Designing a minibinder for a Blastocatellia 3D domain protein

The starting design is a 64-residue minibinder, modelled with its first strands and a helix against a 3D domain-containing protein from Blastocatellia.

Target sequence: MRTKAATTSSAAGSFTATAYCLRGRTAMGHGVRRGIIAADPRVLRLGSTVNLAGSGYTGSYLVSDTGGRIKGRKIDIWVPSCAEAKRFGRRTVQVN

Starting design: MPAPHPRRWEYRANGSTLTVLIEDDAVTLTRTTPDGTPTTVILPNDDDDDDLRDVRFAMIDAME

Structure prediction before any mutation:
Amino acid sequence: MRTKAATTSSAAGSFTATAYCLRGRTAMGHGVRRGIIAADPRVLRLGSTVNLAGSGYTGSYLVSDTGGRIKGRKIDIWVPSCAEAKRFGRRTVQVN
Amino acid sequence: MPAPHPRRWEYRANGSTLTVLIEDDAVTLTRTTPDGTPTTVILPNDDDDDDLRDVRFAMIDAME
């Protein structure tokens, strides 16, 4: 019998992403800033850093927030402008 | 088991303030113009994320 070792970064792969521009404190108590995302903490742990790829949002992001509608393989990317958030729409991104 | 605390968010532009209060069953969006006049929309907090996003951005567009 052979046990396969999973090659994981936990939960890496495709996520559905939106963006939000609202000001407030994240679930971890941080003030929002560029580089913060909201995620389902059962999928992406609060306090962890993930890499996003695609569409001008490539980079390192802190999982600092949660949301009632952000469950499973969904993330919400904080952006400083509501025009930017509207242009972002809904799209698939890669998370590593 | 602790109940979720309501989440309160805001956005400010051109003297107006949008406040979004997220509760278990409802999302309340209030826009207050510089003269103090509020406009309030209450939506169910359900799985229809597209309606919430559309209303939020329509209210923000009116601020800018």

The binder's first strand runs beside the target's loop around L22 and R23. A binder loop passes the target's R69, and the helix that follows reaches the target's R90, T18 and the helix carrying C82 and K86. Every structure here, and every verdict on whether binding rises, falls or holds, is computed rather than measured. Each variant is made from, and compared with, the best design so far, called the template.

1. The binder's D49 rests against the target's R69, while its L52 and E64 only graze the target's R69 and C82, respectively. Is binding predicted to be better with D49S, L52M and E64L? Result: No, far worse. The variant has no dependable pose. Losing negative charge near an arginine may hurt, but the three substitutions cannot be separated.

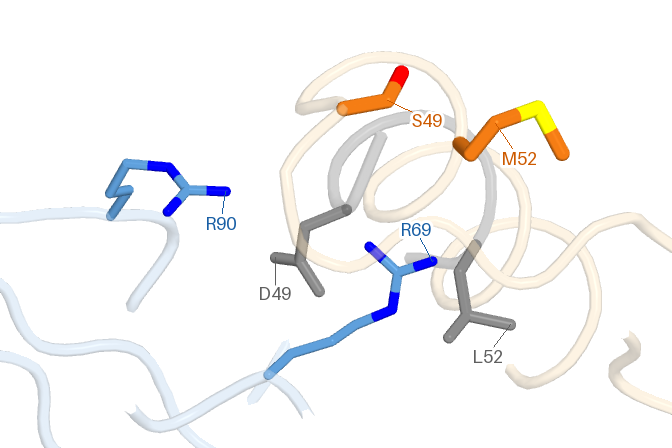
D49S and L52M, overlaid on the earlier pose near the target's R69 and R90, with old side chains gray, new ones orange and target residues blue. Only one of the repeated predictions is pictured each time, with dashes for its possible hydrogen bonds; the text counts only contacts that most of the models share.

2. The binder's last residue, E64, brushes the target's C82. What is the predicted net effect of E64W? Result: A net loss in binding. The complex is no longer modelled with confidence, and so faint an original contact does little to explain why.

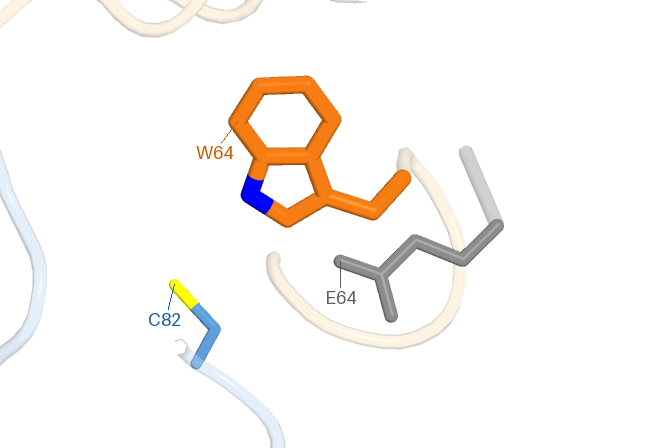
E64W, overlaid on the earlier pose beside the target's C82.

3. The binder's E10 forms a backbone-to-backbone hydrogen bond with the target's R23, and its Y11 and I60 both lie against the target's C82. Do E10L, Y11F and I60V strengthen predicted binding? Result: No, it gets much weaker, and the binder's placement becomes uncertain. Leucine can make the same backbone bond, so the cause may be the lost charge or the trimmed side chains around the cysteine.

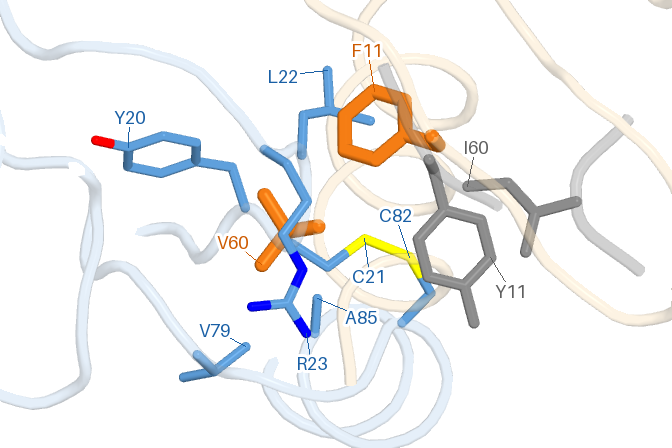
I60V and Y11F, overlaid on the earlier pose near the target's L22, R23 and C82.

4. The binder's W9 covers the target's Y20, L22, R23, G24 and V32, and its D47 skims the target's R69. With W9K and D47G, is the variant expected to bind more tightly or more loosely? Result: Much more tightly, and it becomes the template. K9 still packs on the target's Y20, L22 and R23, and adds a hydrogen bond to the R25 backbone and a salt bridge to D65. Lysine plausibly suits a site that offers both a surface for its carbon chain and partners for its charged tip. G47 remains marginal, but the binder's P44 gains a backbone hydrogen bond to the target's R69. Either substitution, or both, could be responsible.

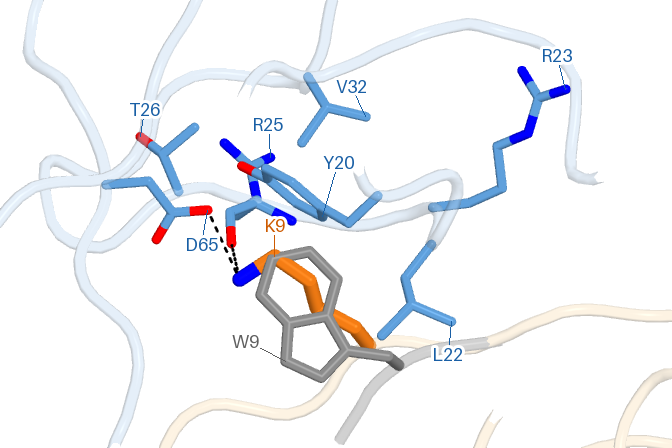
W9K among the target's Y20, L22, R23, R25 and D65.

5. The binder's L43 and D51 each make only glancing contact with the target's R69. Is the modelled binding better with L43Q and D51I? Result: No, far worse, with no reliable pose. Exchanging polar and nonpolar side chains might disturb the binder's own fold, though the contacts cannot show this.

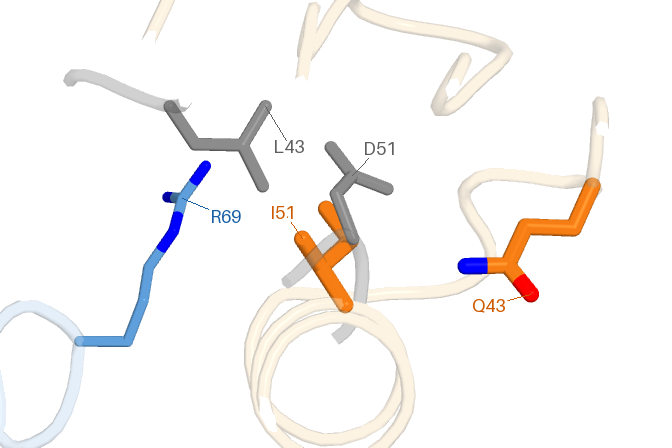
D51I and L43Q near the target's R69.

6. The binder's G47 sits in a loop, just within reach of the target's R69. What does G47F do to predicted binding overall? Result: A large net loss. No convincing complex emerges. Glycine permits backbone angles that other residues resist, and this loop may depend on that freedom.

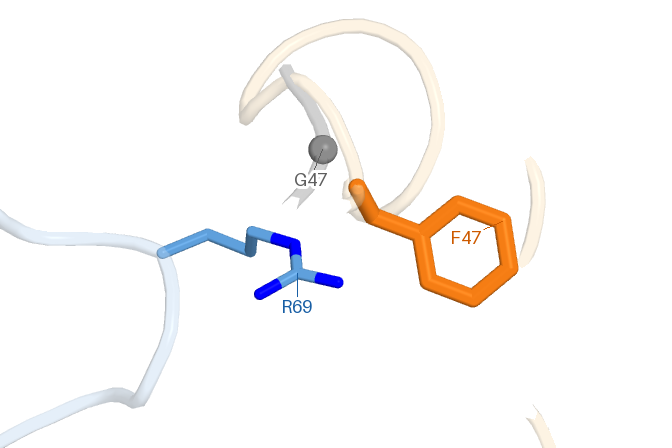
G47F beside the target's R69.

7. The binder's I22 grazes the target's G68, and its N45 packs there. Its R53 lies on the target's T18, hydrogen-bonds to the A19 backbone and pairs with D76. Do I22E, N45A and R53K strengthen computed binding? Result: Yes, and all three enter the template. E22 packs on the target's G67 and hydrogen-bonds to the G68 backbone, which an isoleucine side chain cannot do. K53 keeps the target's T18 and D76 but lets go of A19, while A45 makes little contact. The binder's D46 gains a backbone hydrogen bond to the target's R69. The glutamate is a plausible contributor, but its share is unknown.

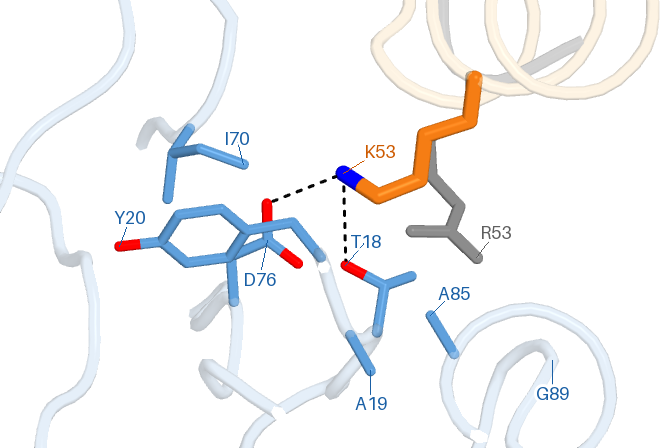
R53K near the target's T18, A19 and D76.

8. The binder's P44 and D46 both hydrogen-bond through their backbones to the target's R69. With P44Y and D46Y, should we expect a tighter or a looser complex? Result: A much looser one is predicted. Neither tyrosine keeps steady contact with the target, and the binder's R7 loses its hydrogen bond to the target's T66. The binder's D24 picks up a bond to the target's R69, apparently without making up the loss. The loop has probably shifted.

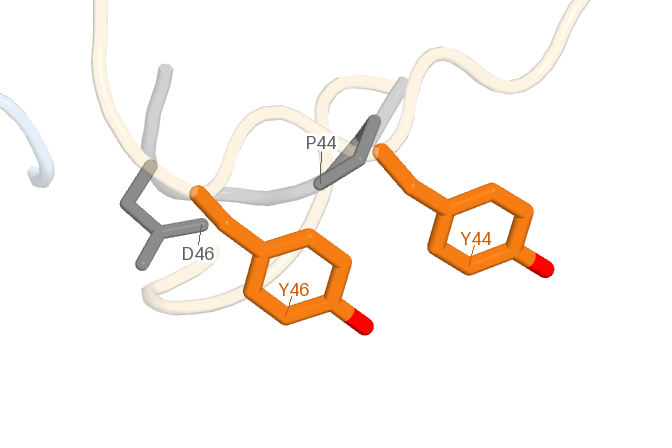
D46Y and P44Y, with the old binder overlaid on the new pose and no target residue close enough to draw.

9. On the binder's helix, D50 forms a salt bridge with the target's R90. Does the binder do better with D50A? Result: No, predicted binding is far worse. A50 hardly reaches the arginine. The binder's D46 also loses its bond to the target's R69, and its D49 leaves the target's I70, suggesting that the salt bridge steadies this whole stretch.

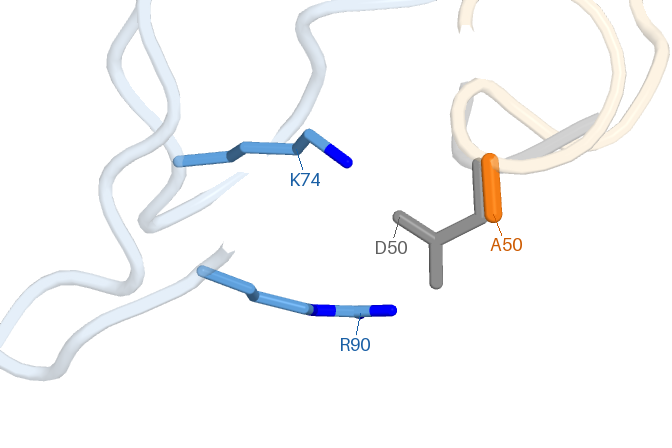
D50A near the target's K74 and R90.

10. The binder's E22 packs on the target's G67 and bonds to the G68 backbone, while its F57 lies across the target's A85 and K86. What is the net effect of E22D and F57H? Result: A large predicted loss. D22 keeps both interactions, but H57 retains only the target's K86, and the binder's D46 loses its bond to the target's R69. A smaller, more polar ring may cover the alanine poorly, although the shorter acid could also matter.

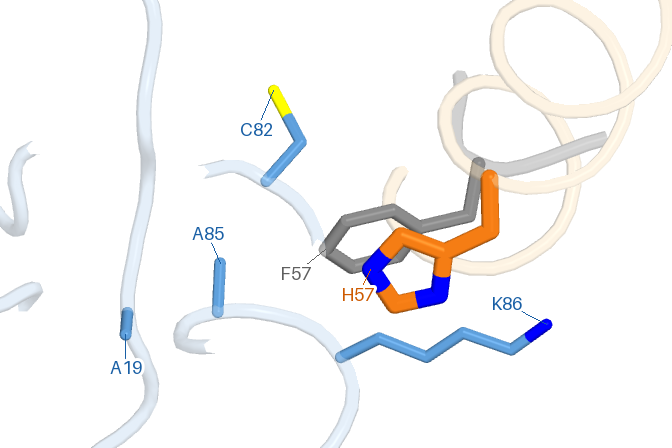
F57H near the target's C82, A85 and K86.

11. The binder's G47 still makes only passing contact with the target's R69. Does G47D, which restores the starting residue, strengthen binding in the model? Result: No, binding gets much weaker. D47 gains a backbone hydrogen bond to the target's K74, but the binder's D46 loses its bond to the target's R69, and its D49 comes away from the target's I70 and K74. With both phenylalanine and aspartate costly here, glycine seems to matter for the loop's shape, and probably contributed to the gain in variant 4.

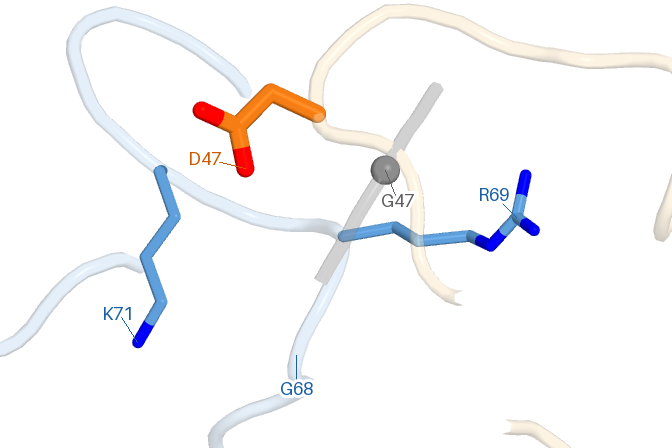
G47D near the target's G68, R69 and K71.

12. The binder's H5, in its opening loop, has no lasting contact with the target. Is the H5Y variant predicted to bind more tightly or more loosely? Result: More tightly, so Y5 joins the template. The tyrosine has no lasting contact either, and the binder's E22 stops packing on the target's G67. The contacts do not explain this gain.

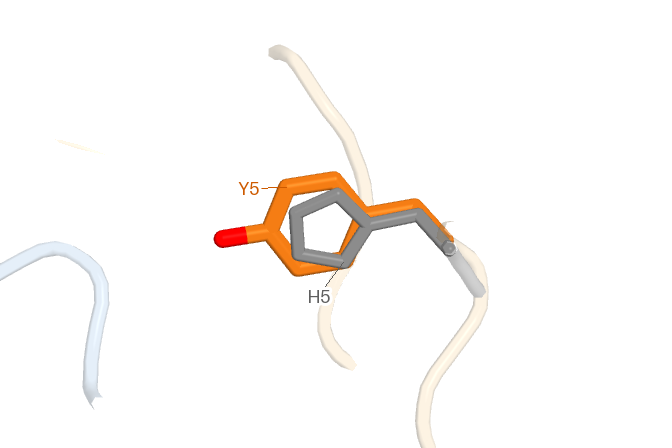
H5Y, with no target residue close enough to draw.

13. The binder's K9 packs on the target's Y20, L22 and R23 and engages the R25 backbone and D65; its F57 covers the target's A85 and K86. Is predicted binding better with K9D and F57V? Result: No, far worse, and no trustworthy pose remains. Aspartate would face the like charge of the target's D65, and valine offers less surface than phenylalanine. Either could account for the loss.

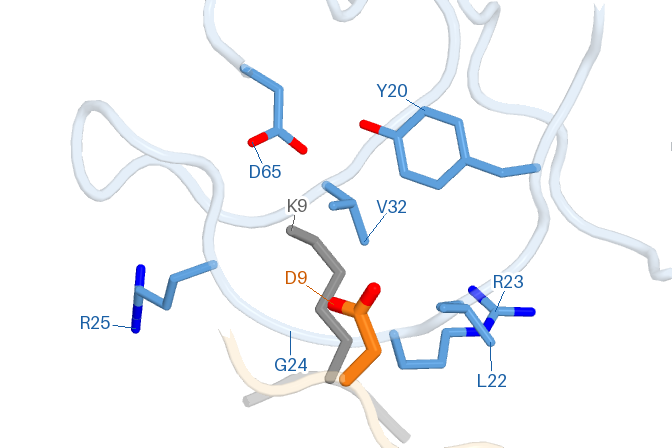
K9D, overlaid on the earlier pose near the target's Y20, R23, R25 and D65.

14. The backbone of the binder's P44 hydrogen-bonds to the target's R69. What is the net computed effect of P44R? Result: A large loss in binding. R44 makes no steady contact, the binder's D46 loses its bond to the target's R69, and the binder's P2 and A3 release the target's L46 and A27, respectively. Since tyrosine also loses contact here, proline's rigidity may be what positions the backbone.

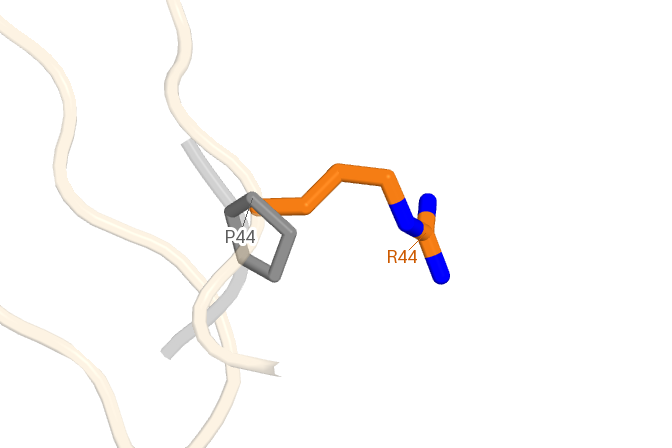
P44R, with the old binder overlaid on the new pose and no target residue close enough to draw.

15. The binder's D46 bonds through its backbone to the target's R69, and its L52 packs on the same arginine. Do D46I and L52Y strengthen predicted binding? Result: No, it gets far weaker. Y52 still lies against the arginine, but I46 only skims the target's G68 and R69, and the binder's D49 loses the target's I70 and K74. A branched, nonpolar residue may distort the loop, or the larger tyrosine may crowd it.

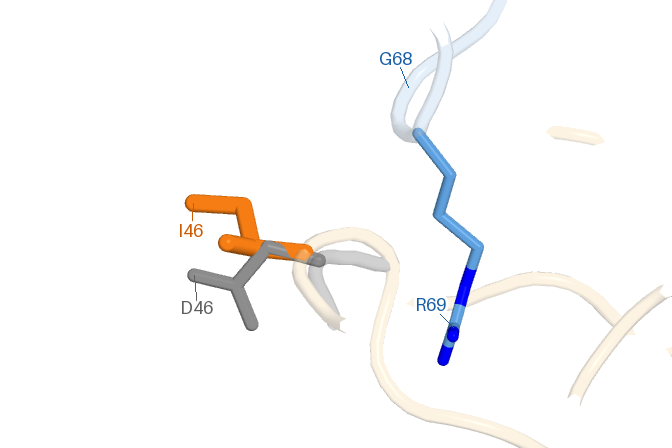
D46I beside the target's G68 and R69.

16. The binder's K9 spans the target's Y20, L22, R23, R25 and D65, its Y11 rests on the target's C82, and its D46 bonds to the target's R69. With K9A, Y11E and D46A, is the predicted grip tighter or looser? Result: Much looser, with no well-defined placement. Three separate contact points change together, so none can be singled out.

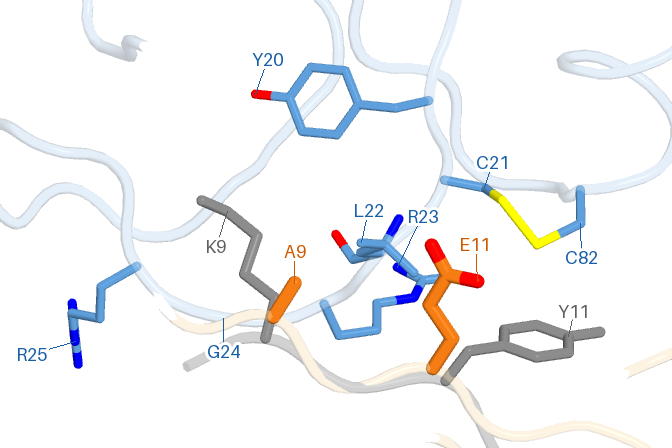
K9A and Y11E, overlaid on the earlier pose near the target's Y20, L22, R23 and C82.

17. The binder's Y11 lies against the target's C82. Is binding expected to be better with Y11Q alone? Result: No, far worse, and the pose is again unreliable. A flexible, polar glutamine probably cannot replace a ring against the cysteine. The variant containing Y11F also lost ground, but carried other substitutions, so whether the hydroxyl matters remains open.

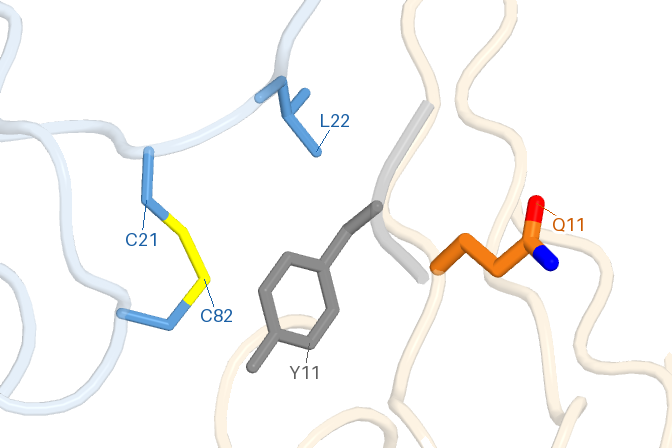
Y11Q near the target's C21, L22 and C82.

The best design overall is variant 12, which carries H5Y, W9K, I22E, N45A, D47G and R53K. Its interface is modelled with confidence, and it is predicted to bind far better than the starting design.

Final design: MPAPYPRRKEYRANGSTLTVLEEDDAVTLTRTTPDGTPTTVILPADGDDDDLKDVRFAMIDAME

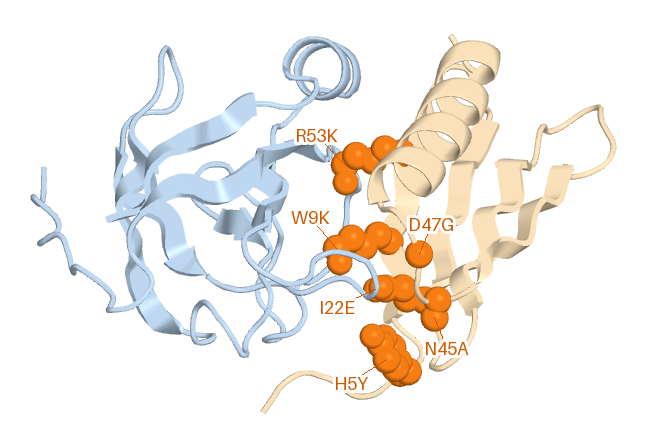
The final complex, with the target pale blue, the binder pale orange and side chains that differ from the start as orange spheres.

What does this target want from a binder? Along the binder's first strand, the predictions favor a long, positive side chain at 9 that reaches the target's D65, a backbone at 10 paired with the target's R23, and tyrosine at 11 against the target's C82. Beside the target's R69, they favor a loop that offers backbone hydrogen bonds from binder positions 44, 46 and 48, with proline at 44 and glycine at 47.

On the binder's helix, they favor complementary charges: D49 with the target's K74, D50 with its R90, K53 with its D76, and D61 with its K86. The binder's F57 and I60 add nonpolar cover on the target's helix, and its E22 bonds to the target's G68 backbone. Single substitutions give the firmest support for the binder's Y11, P44, G47 and D50, along with the unexplained preference for Y5; the rest is inferred from combined substitutions or modelled contacts. The predictions argue against bulky replacements in the binder's 44–47 loop, removing the acid at 50, trading the ring at 11 for a flexible polar chain, or placing tryptophan at 64.